Scientist: The target is NTF2-related export protein, with this sequence: MNSDIKAKVESCARTADTFTRLYYASVDNRRHQIGRLYLDNATLSWNGNGATGRQMIESYFLELPTSNHQLNTLDAQPILDPAVANQLTYLIMAGGTVKFAHQPIRNFQQTFIVTAENDKWKVASDCYRLQEV

The starting binder is a nanobody, numbered sequentially along its chain: EVQLVESGGGLVQPGGSLRLSCAASGFTFDNYSMSWVRQAPGKGLEWVATINQFGSSTDYVDSVKGRFTISRDNAKKSLYLQMNSLRAEDTAVYYCAAESSFDLDDSDSSRYRGQGTLVTVSS

Structure prediction before any mutation:
Amino acid sequence: MNSDIKAKVESCARTADTFTRLYYASVDNRRHQIGRLYLDNATLSWNGNGATGRQMIESYFLELPTSNHQLNTLDAQPILDPAVANQLTYLIMAGGTVKFAHQPIRNFQQTFIVTAENDKWKVASDCYRLQEV
Amino acid sequence: EVQLVESGGGLVQPGGSLRLSCAASGFTFDNYSMSWVRQAPGKGLEWVATINQFGSSTDYVDSVKGRFTISRDNAKKSLYLQMNSLRAEDTAVYYCAAESSFDLDDSDSSRYRGQGTLVTVSS
């Protein structure tokens, strides 16, 4: 692997690690701010329920029960031909367990497409799925 | 502990050059955009230049374009400002500043600034 490609993969991994730590801490503990992580025109599919646009996504999360996520797996890679031209874009795949208030612990899988807009990382696309433990 | 330590300031004649450095520690350097800001005697803070977290995009205030070059070395966790063709109006304390590349931190600690290094441009 040439050194330029290796550096890009390593930067992707570090960005994904920091992003997901911030993301799950925010959804669990600072949920009123979660909309700041999304593009204005972002899309969400949350366990089959859709929301489009930052405002609708924020409203959707605020209606969910309080949660505690534990991240167990994380994979990330740069997207070579991104849908948003000239913006660095990453695919991030996270998995682990979640405890919603008054519900049993369940497995979750979440896939993000994130892009750097004005030097800030934003979610363009978000797909969240709950599974039985 | 977060630290941003500037160095390389000093006295220089008009038309001269200086290279400022900023050594960073206590945070994940390559998750931050980095900037130089300056404060001339008796004036407010003025933004000078910014470089994104990867070093792939830079921007400058008009008064320094073509004279100043911002760069970073993520392996050494360092930020630089090469200042050429210095003018008397460039006299200021120069500060290294970091801003998180993530817009979710509701703490002012997501933005850091060093203690500054003095640049004096005088005959």

Colleague: Every structure here, and every gain, loss or lack of change in binding, is computed rather than measured.

Scientist: What happens with asparagine in place of the binder's Phe54 and alanine in place of its Ser101?

Colleague: Phe54 rests against target Ser11, Leu88 and Trp121, while Ser101 hydrogen-bonds to that tryptophan, backbone to backbone. The pair is predicted to weaken binding. No reliable pose emerges, so lost hydrophobic packing is only a possible cause.

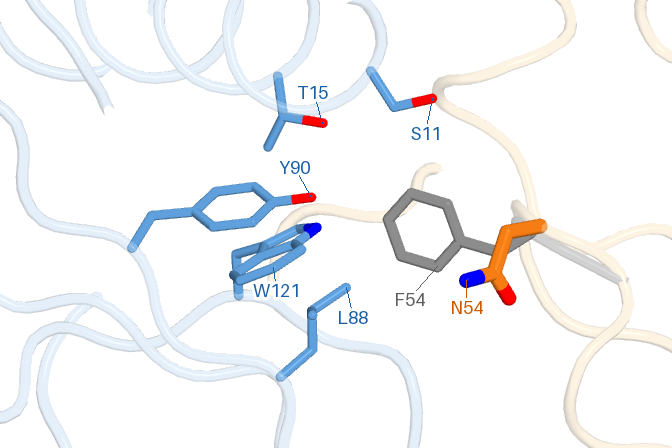
Asparagine in place of Phe54 is overlaid on the earlier pose near target Ser11, Leu88 and Trp121, with the old side chain gray, the new orange and target residues blue. Throughout, dashed lines are the polar contacts of just the one model drawn; some don't hold up in repeat predictions, and the text doesn't count them.

Scientist: And glutamate in place of Asp30, with proline in place of Ser101?

Colleague: Asp30 forms a salt bridge with target Arg14, and Ser101 makes that backbone bond. Predicted affinity is lower, and the binder's placement is uncertain. Proline lacks an amide hydrogen and could disrupt backbone pairing, but neither substitution is isolated.

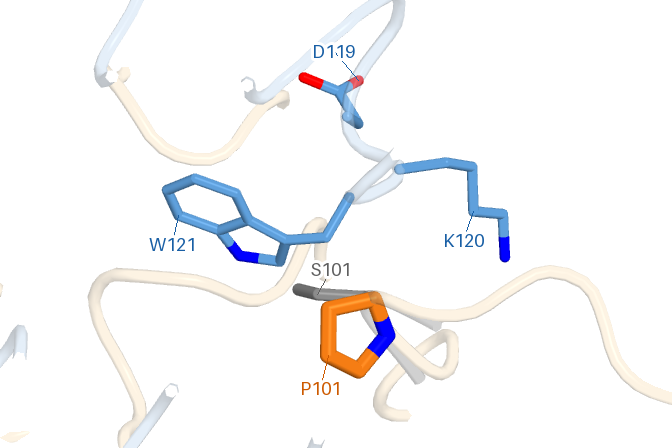
Proline in place of Ser101 is shown beside target Asp119, Lys120 and Trp121.

Scientist: What about tyrosine in place of Phe102, in CDR3?

Colleague: Phe102 lies against target Thr15, Thr18, Phe19 and Leu22 on a helix, and Trp121 on a strand. The modelled interface improves, making this variant the template for further substitutions. Tyrosine keeps those contacts except Thr15, probably because the ring is preserved. Binder Ser33 gains target Asp119, while binder Asn31 and Phe54 lose contacts, so the benefit has no clear explanation.

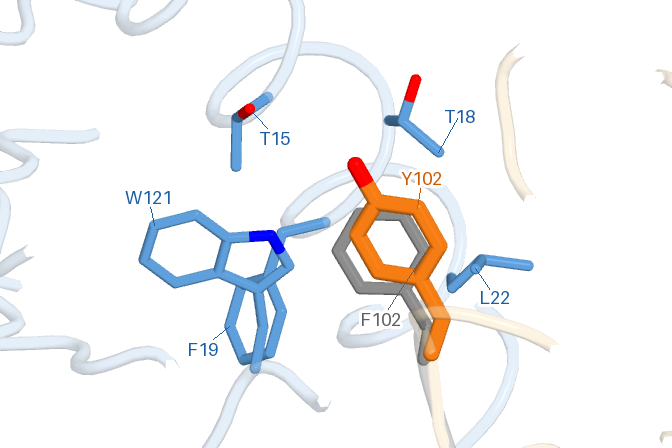
Tyrosine in place of Phe102 appears with target Thr15, Thr18, Phe19, Leu22 and Trp121.

Scientist: How does alanine in place of Ser101 do alone?

Colleague: The serine bonds to target Trp121 through its backbone. Alanine is predicted to strengthen binding and joins the template. The bond persists, and binder Phe54 regains target Leu88. The hydroxyl seems dispensable, which casts suspicion on Asn54 in the first variant, though the background differs.

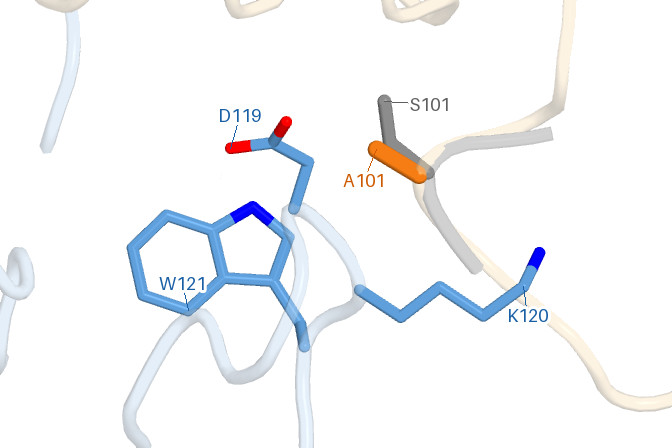
Alanine in place of Ser101 is drawn with target Asp119, Lys120 and Trp121.

Scientist: In CDR2, what about methionine in place of Gln53 and isoleucine in place of Phe54?

Colleague: Gln53 hydrogen-bonds to target Trp121, and Phe54 touches target Ser11 and Leu88. The modelled interface deteriorates. Methionine leans on Trp121 and isoleucine keeps only Leu88, while binder Asp106 loses its salt bridge to target Arg36. The lost polar bonds may contribute.

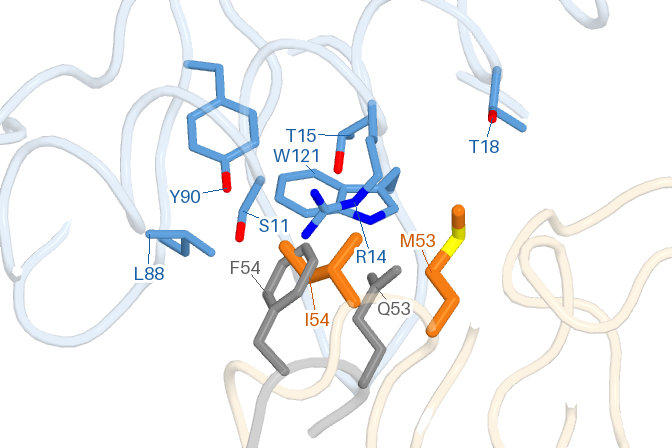
Methionine and isoleucine in place of Gln53 and Phe54 appear near target Ser11, Leu88 and Trp121.

Scientist: And aspartate in place of Thr28, in CDR1?

Colleague: Thr28 has no lasting contact with the target. Predicted affinity is lower, so the template stands. Asp28 hydrogen-bonds to target Thr18, and binder Asn31 gains bonds, but binder Gln53 switches from target Trp121 to Asp119, and binder Ser33 and Phe54 lose packing. The rearrangement may cost more than it returns.

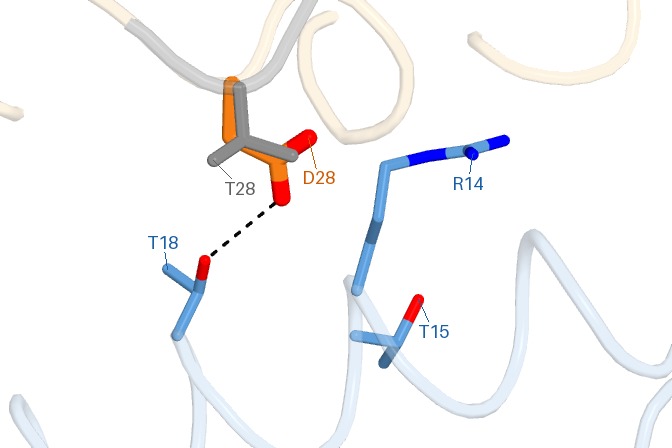
Aspartate in place of Thr28 is shown near target Arg14, Thr15 and Thr18, with the old binder laid onto the new pose.

Scientist: What of lysine in place of Asn31 and threonine in place of Gln53?

Colleague: Asn31 grazes target Thr18, and Gln53 bonds to target Trp121. This variant is predicted to weaken binding. Lysine reaches target Leu22, but threonine only brushes target Thr15 and Trp121, and binder Phe54 shifts from target Leu88 to the helix. Threonine may be too short here, although the substitutions cannot be separated.

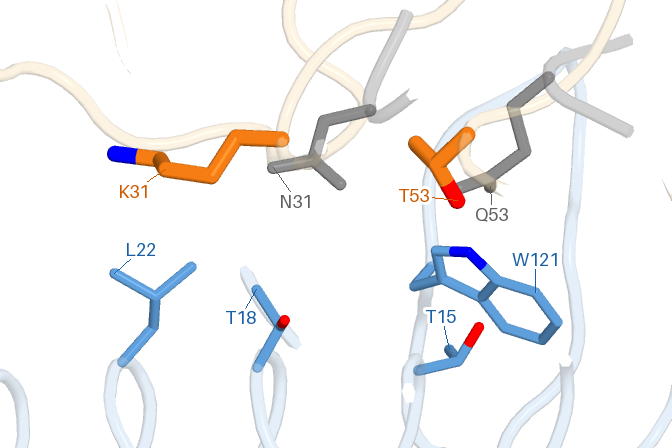
Lysine and threonine in place of Asn31 and Gln53 appear with target Thr15, Thr18, Leu22 and Trp121.

Scientist: Suppose aspartate in place of Thr28 comes with methionine in place of Gln53?

Colleague: Again, Thr28 has no steady partner and Gln53 bonds to target Trp121. Predicted affinity is higher, and both enter the template. Asp28 now forms a salt bridge with target Arg14. Met53 lies against target Asp119 and Trp121, with a backbone hydrogen bond to Asp119, and binder Asn31 bonds to target Thr15 and Trp121. Since Asp28 alone is unfavorable, methionine may allow a pose that suits its charge.

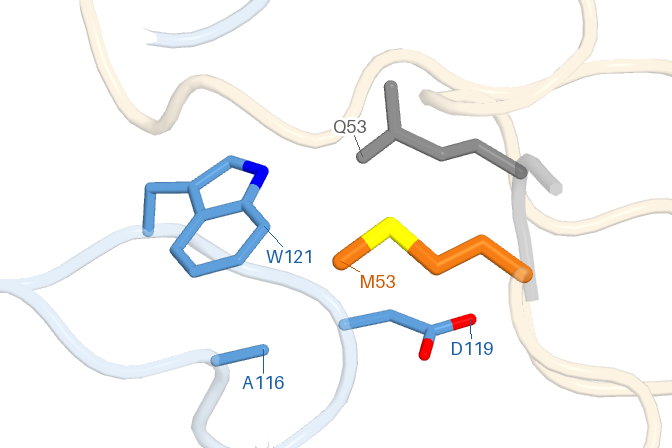
Methionine in place of Gln53 is drawn with target Ala116, Asp119 and Trp121.

Scientist: What does aspartate in place of Tyr102 do?

Colleague: The ring contacts target Thr18, Phe19 and Trp121. The modelled interface deteriorates sharply, leaving no dependable pose. A short, charged side chain probably cannot cover this largely nonpolar patch, and is costly to remove from water.

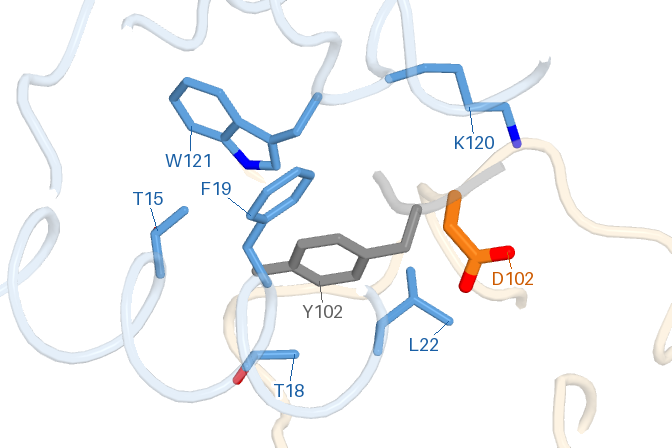
Aspartate in place of Tyr102 appears near target Thr18, Phe19, Leu22 and Trp121.

Scientist: And asparagine in place of Ala101?

Colleague: Ala101 pairs with the backbone of target Trp121. Predicted affinity is much lower. Asparagine keeps that bond and adds one to the backbone of target Asp119, but binder Asn31 loses Trp121 and binder Asp103 loses its salt bridge to target Arg36. Accommodating the larger side chain may disturb contacts elsewhere.

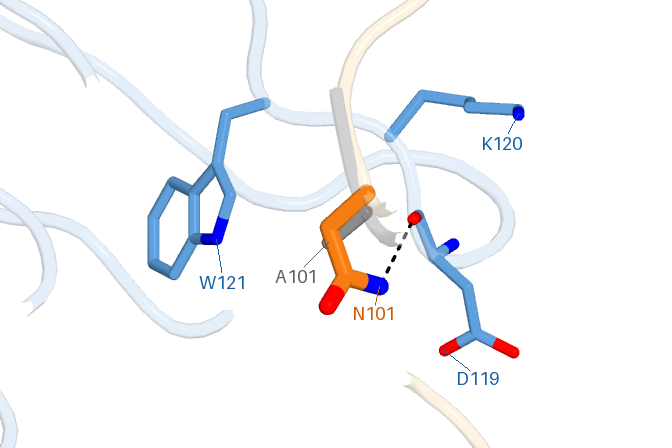
Asparagine in place of Ala101 is shown with target Asp119, Lys120 and Trp121.

Scientist: How about aspartate in place of Ala101?

Colleague: The starting contact is the same backbone bond. This is predicted to weaken binding greatly, and the pose is unresolved. Extra bulk and a negative charge near target Asp119 are plausible causes.

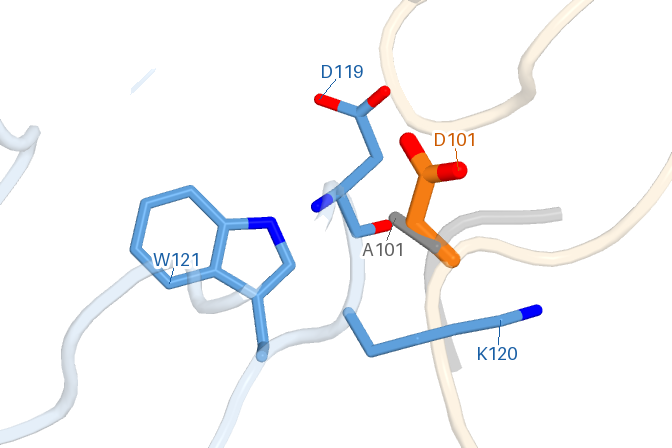
Aspartate in place of Ala101 appears beside target Asp119, Lys120 and Trp121.

Scientist: What about glutamate in place of Asp28, tyrosine in place of Ala101 and glutamate in place of Asp103?

Colleague: Asp28 pairs with target Arg14, Ala101 with target Trp121, and Asp103 with target Arg36 and Lys122. Predicted affinity is far lower, with no trustworthy pose. Crowding by tyrosine would fit the other results at 101, but the longer acids could also matter.

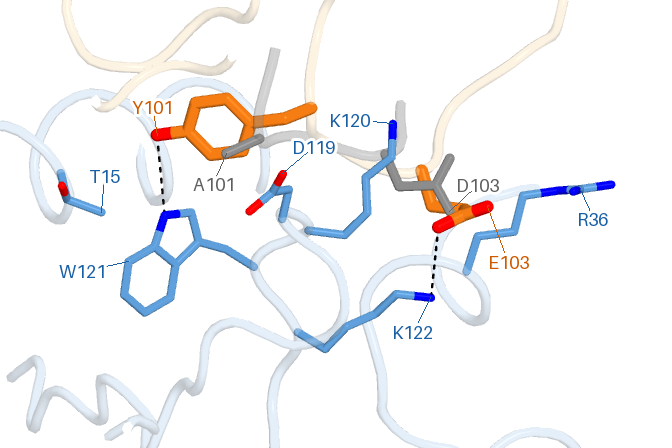
Tyrosine and glutamate in place of Ala101 and Asp103 are drawn near target Arg36, Trp121 and Lys122.

Scientist: And tyrosine in place of Asn31?

Colleague: Asn31 hydrogen-bonds to target Thr15 and Trp121. The modelled interface deteriorates severely, and the binder cannot be placed with confidence. A large ring may not fit where the small amide links helix and strand.

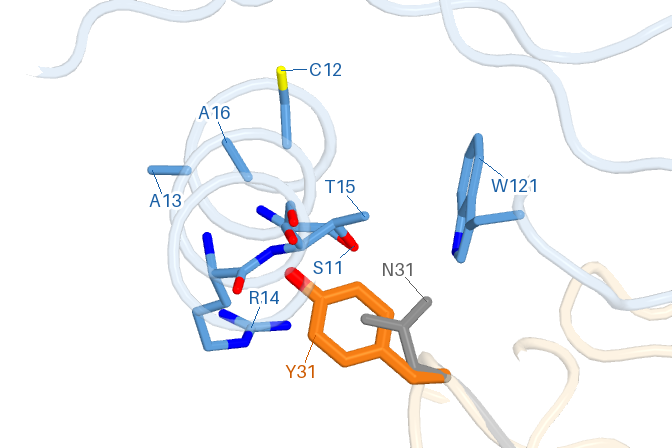
Tyrosine in place of Asn31 is overlaid on the earlier pose near target Arg14, Thr15 and Trp121.

Scientist: What happens with isoleucine in place of Phe54, phenylalanine in place of Tyr102 and glycine in place of Leu104?

Colleague: Phe54 touches target Leu88, Ala116 and Trp121; Tyr102 touches target Thr18, Phe19 and Trp121; and Leu104 touches target Leu22 and Leu37. The combination is predicted to strengthen binding and becomes the template. Isoleucine keeps Leu88, phenylalanine adds target Thr15, and glycine only skims target Leu22, Arg30 and Arg36. With packing reduced overall, the contacts do not explain the gain, and no single substitution can take the credit.

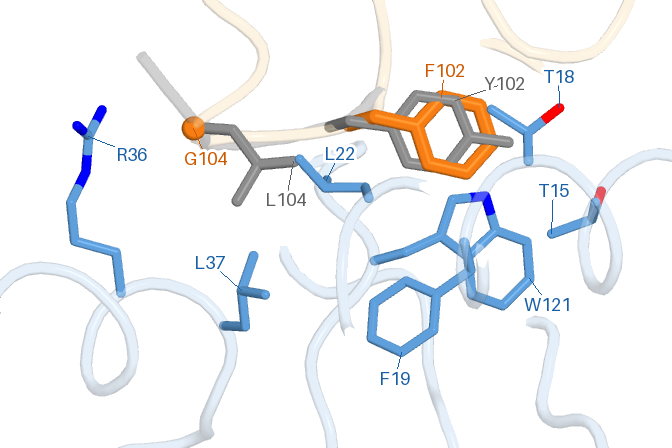
Phenylalanine and glycine in place of Tyr102 and Leu104 appear with target Thr15, Phe19, Leu22, Leu37 and Trp121.

Scientist: How does glycine in place of Ser33, in CDR1, fare?

Colleague: Ser33 sits against target Asp119. Predicted affinity is much lower. Glycine hardly reaches Asp119, and binder Asp103 loses target Arg36, although binder Phe102 gains target Leu22. Removing the side chain may cost packing and loosen the loop.

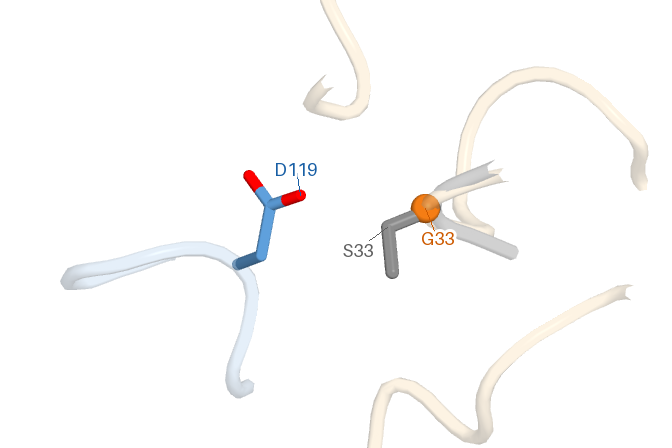
Glycine in place of Ser33 is shown beside target Asp119.

Scientist: And arginine in place of Met53, phenylalanine in place of Ile54 and asparagine in place of Arg111?

Colleague: Met53 contacts target Asp119, Ile54 contacts target Leu88, and Arg111 in CDR3 has no steady partner. The modelled interface deteriorates greatly. Without a reliable pose the cause is unclear, though arginine may fit poorly in methionine's space despite the nearby acid.

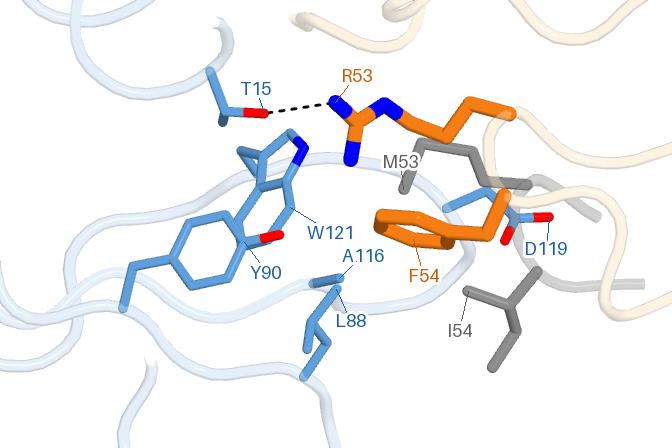
Arginine and phenylalanine in place of Met53 and Ile54 appear near target Leu88, Asp119 and Trp121.

Scientist: What about tyrosine in place of Ser33?

Colleague: The serine rests on target Asp119. Tyrosine is predicted to weaken binding greatly. It still touches Asp119, so the contacts offer no explanation. Together with the glycine result, this suggests a need for a small side chain.

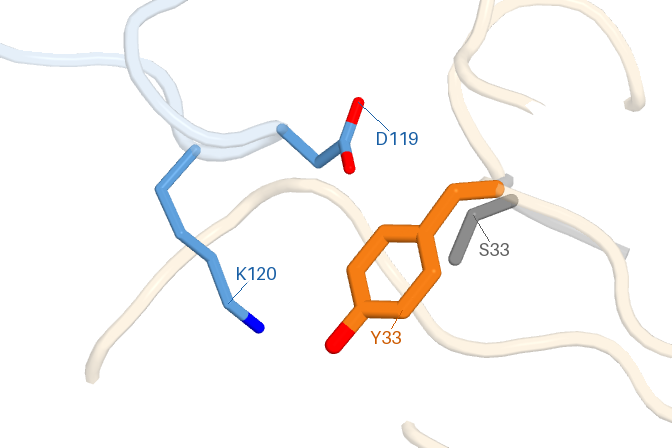
Tyrosine in place of Ser33 is drawn with target Asp119 and Lys120.

Scientist: Which design comes out best overall?

Colleague: It carries Asp28, Met53, Ile54, Ala101 and Gly104, with Phe102 restored. Its predicted affinity is far higher than the starting binder's, and its interface is confidently modelled: EVQLVESGGGLVQPGGSLRLSCAASGFDFDNYSMSWVRQAPGKGLEWVATINMIGSSTDYVDSVKGRFTISRDNAKKSLYLQMNSLRAEDTAVYYCAAESAFDGDDSDSSRYRGQGTLVTVSS

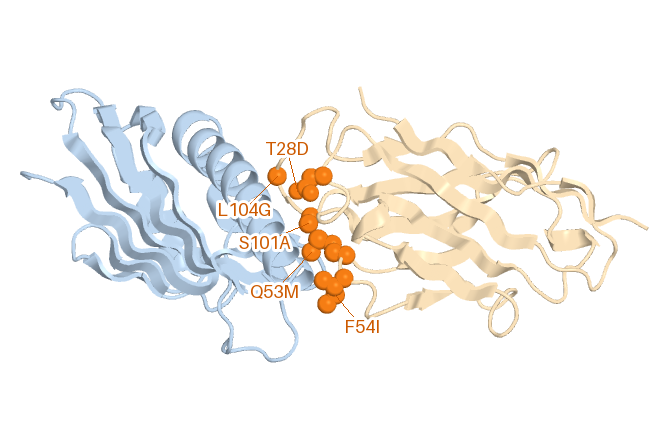
The final complex shows the target in pale blue and the binder in pale orange, with side chains that differ from the start as orange spheres.

Scientist: So what does this target want from a binder?

Colleague: The predictions favor an aromatic ring at binder position 102 against target Thr18, Phe19 and Trp121, beside a small alanine at 101 whose backbone pairs with Trp121. Binder acids meet the surrounding positive charges: Asp28 and Asp30 at target Arg14, Glu99 at target Lys120, and Asp103 at target Arg36 and Lys122.

They also favor the binder's compact, polar Asn31 and Ser33, methionine at 53 when paired with Asp28, and a hydrophobic residue at 54 against target Leu88. Ile54 and Gly104 are supported only together with Phe102. They disfavor aspartate at 102, larger residues at 101, tyrosine at 31, and glycine or tyrosine at 33. A substitution's effect can depend on its companions, and an added hydrogen bond does not guarantee higher predicted affinity.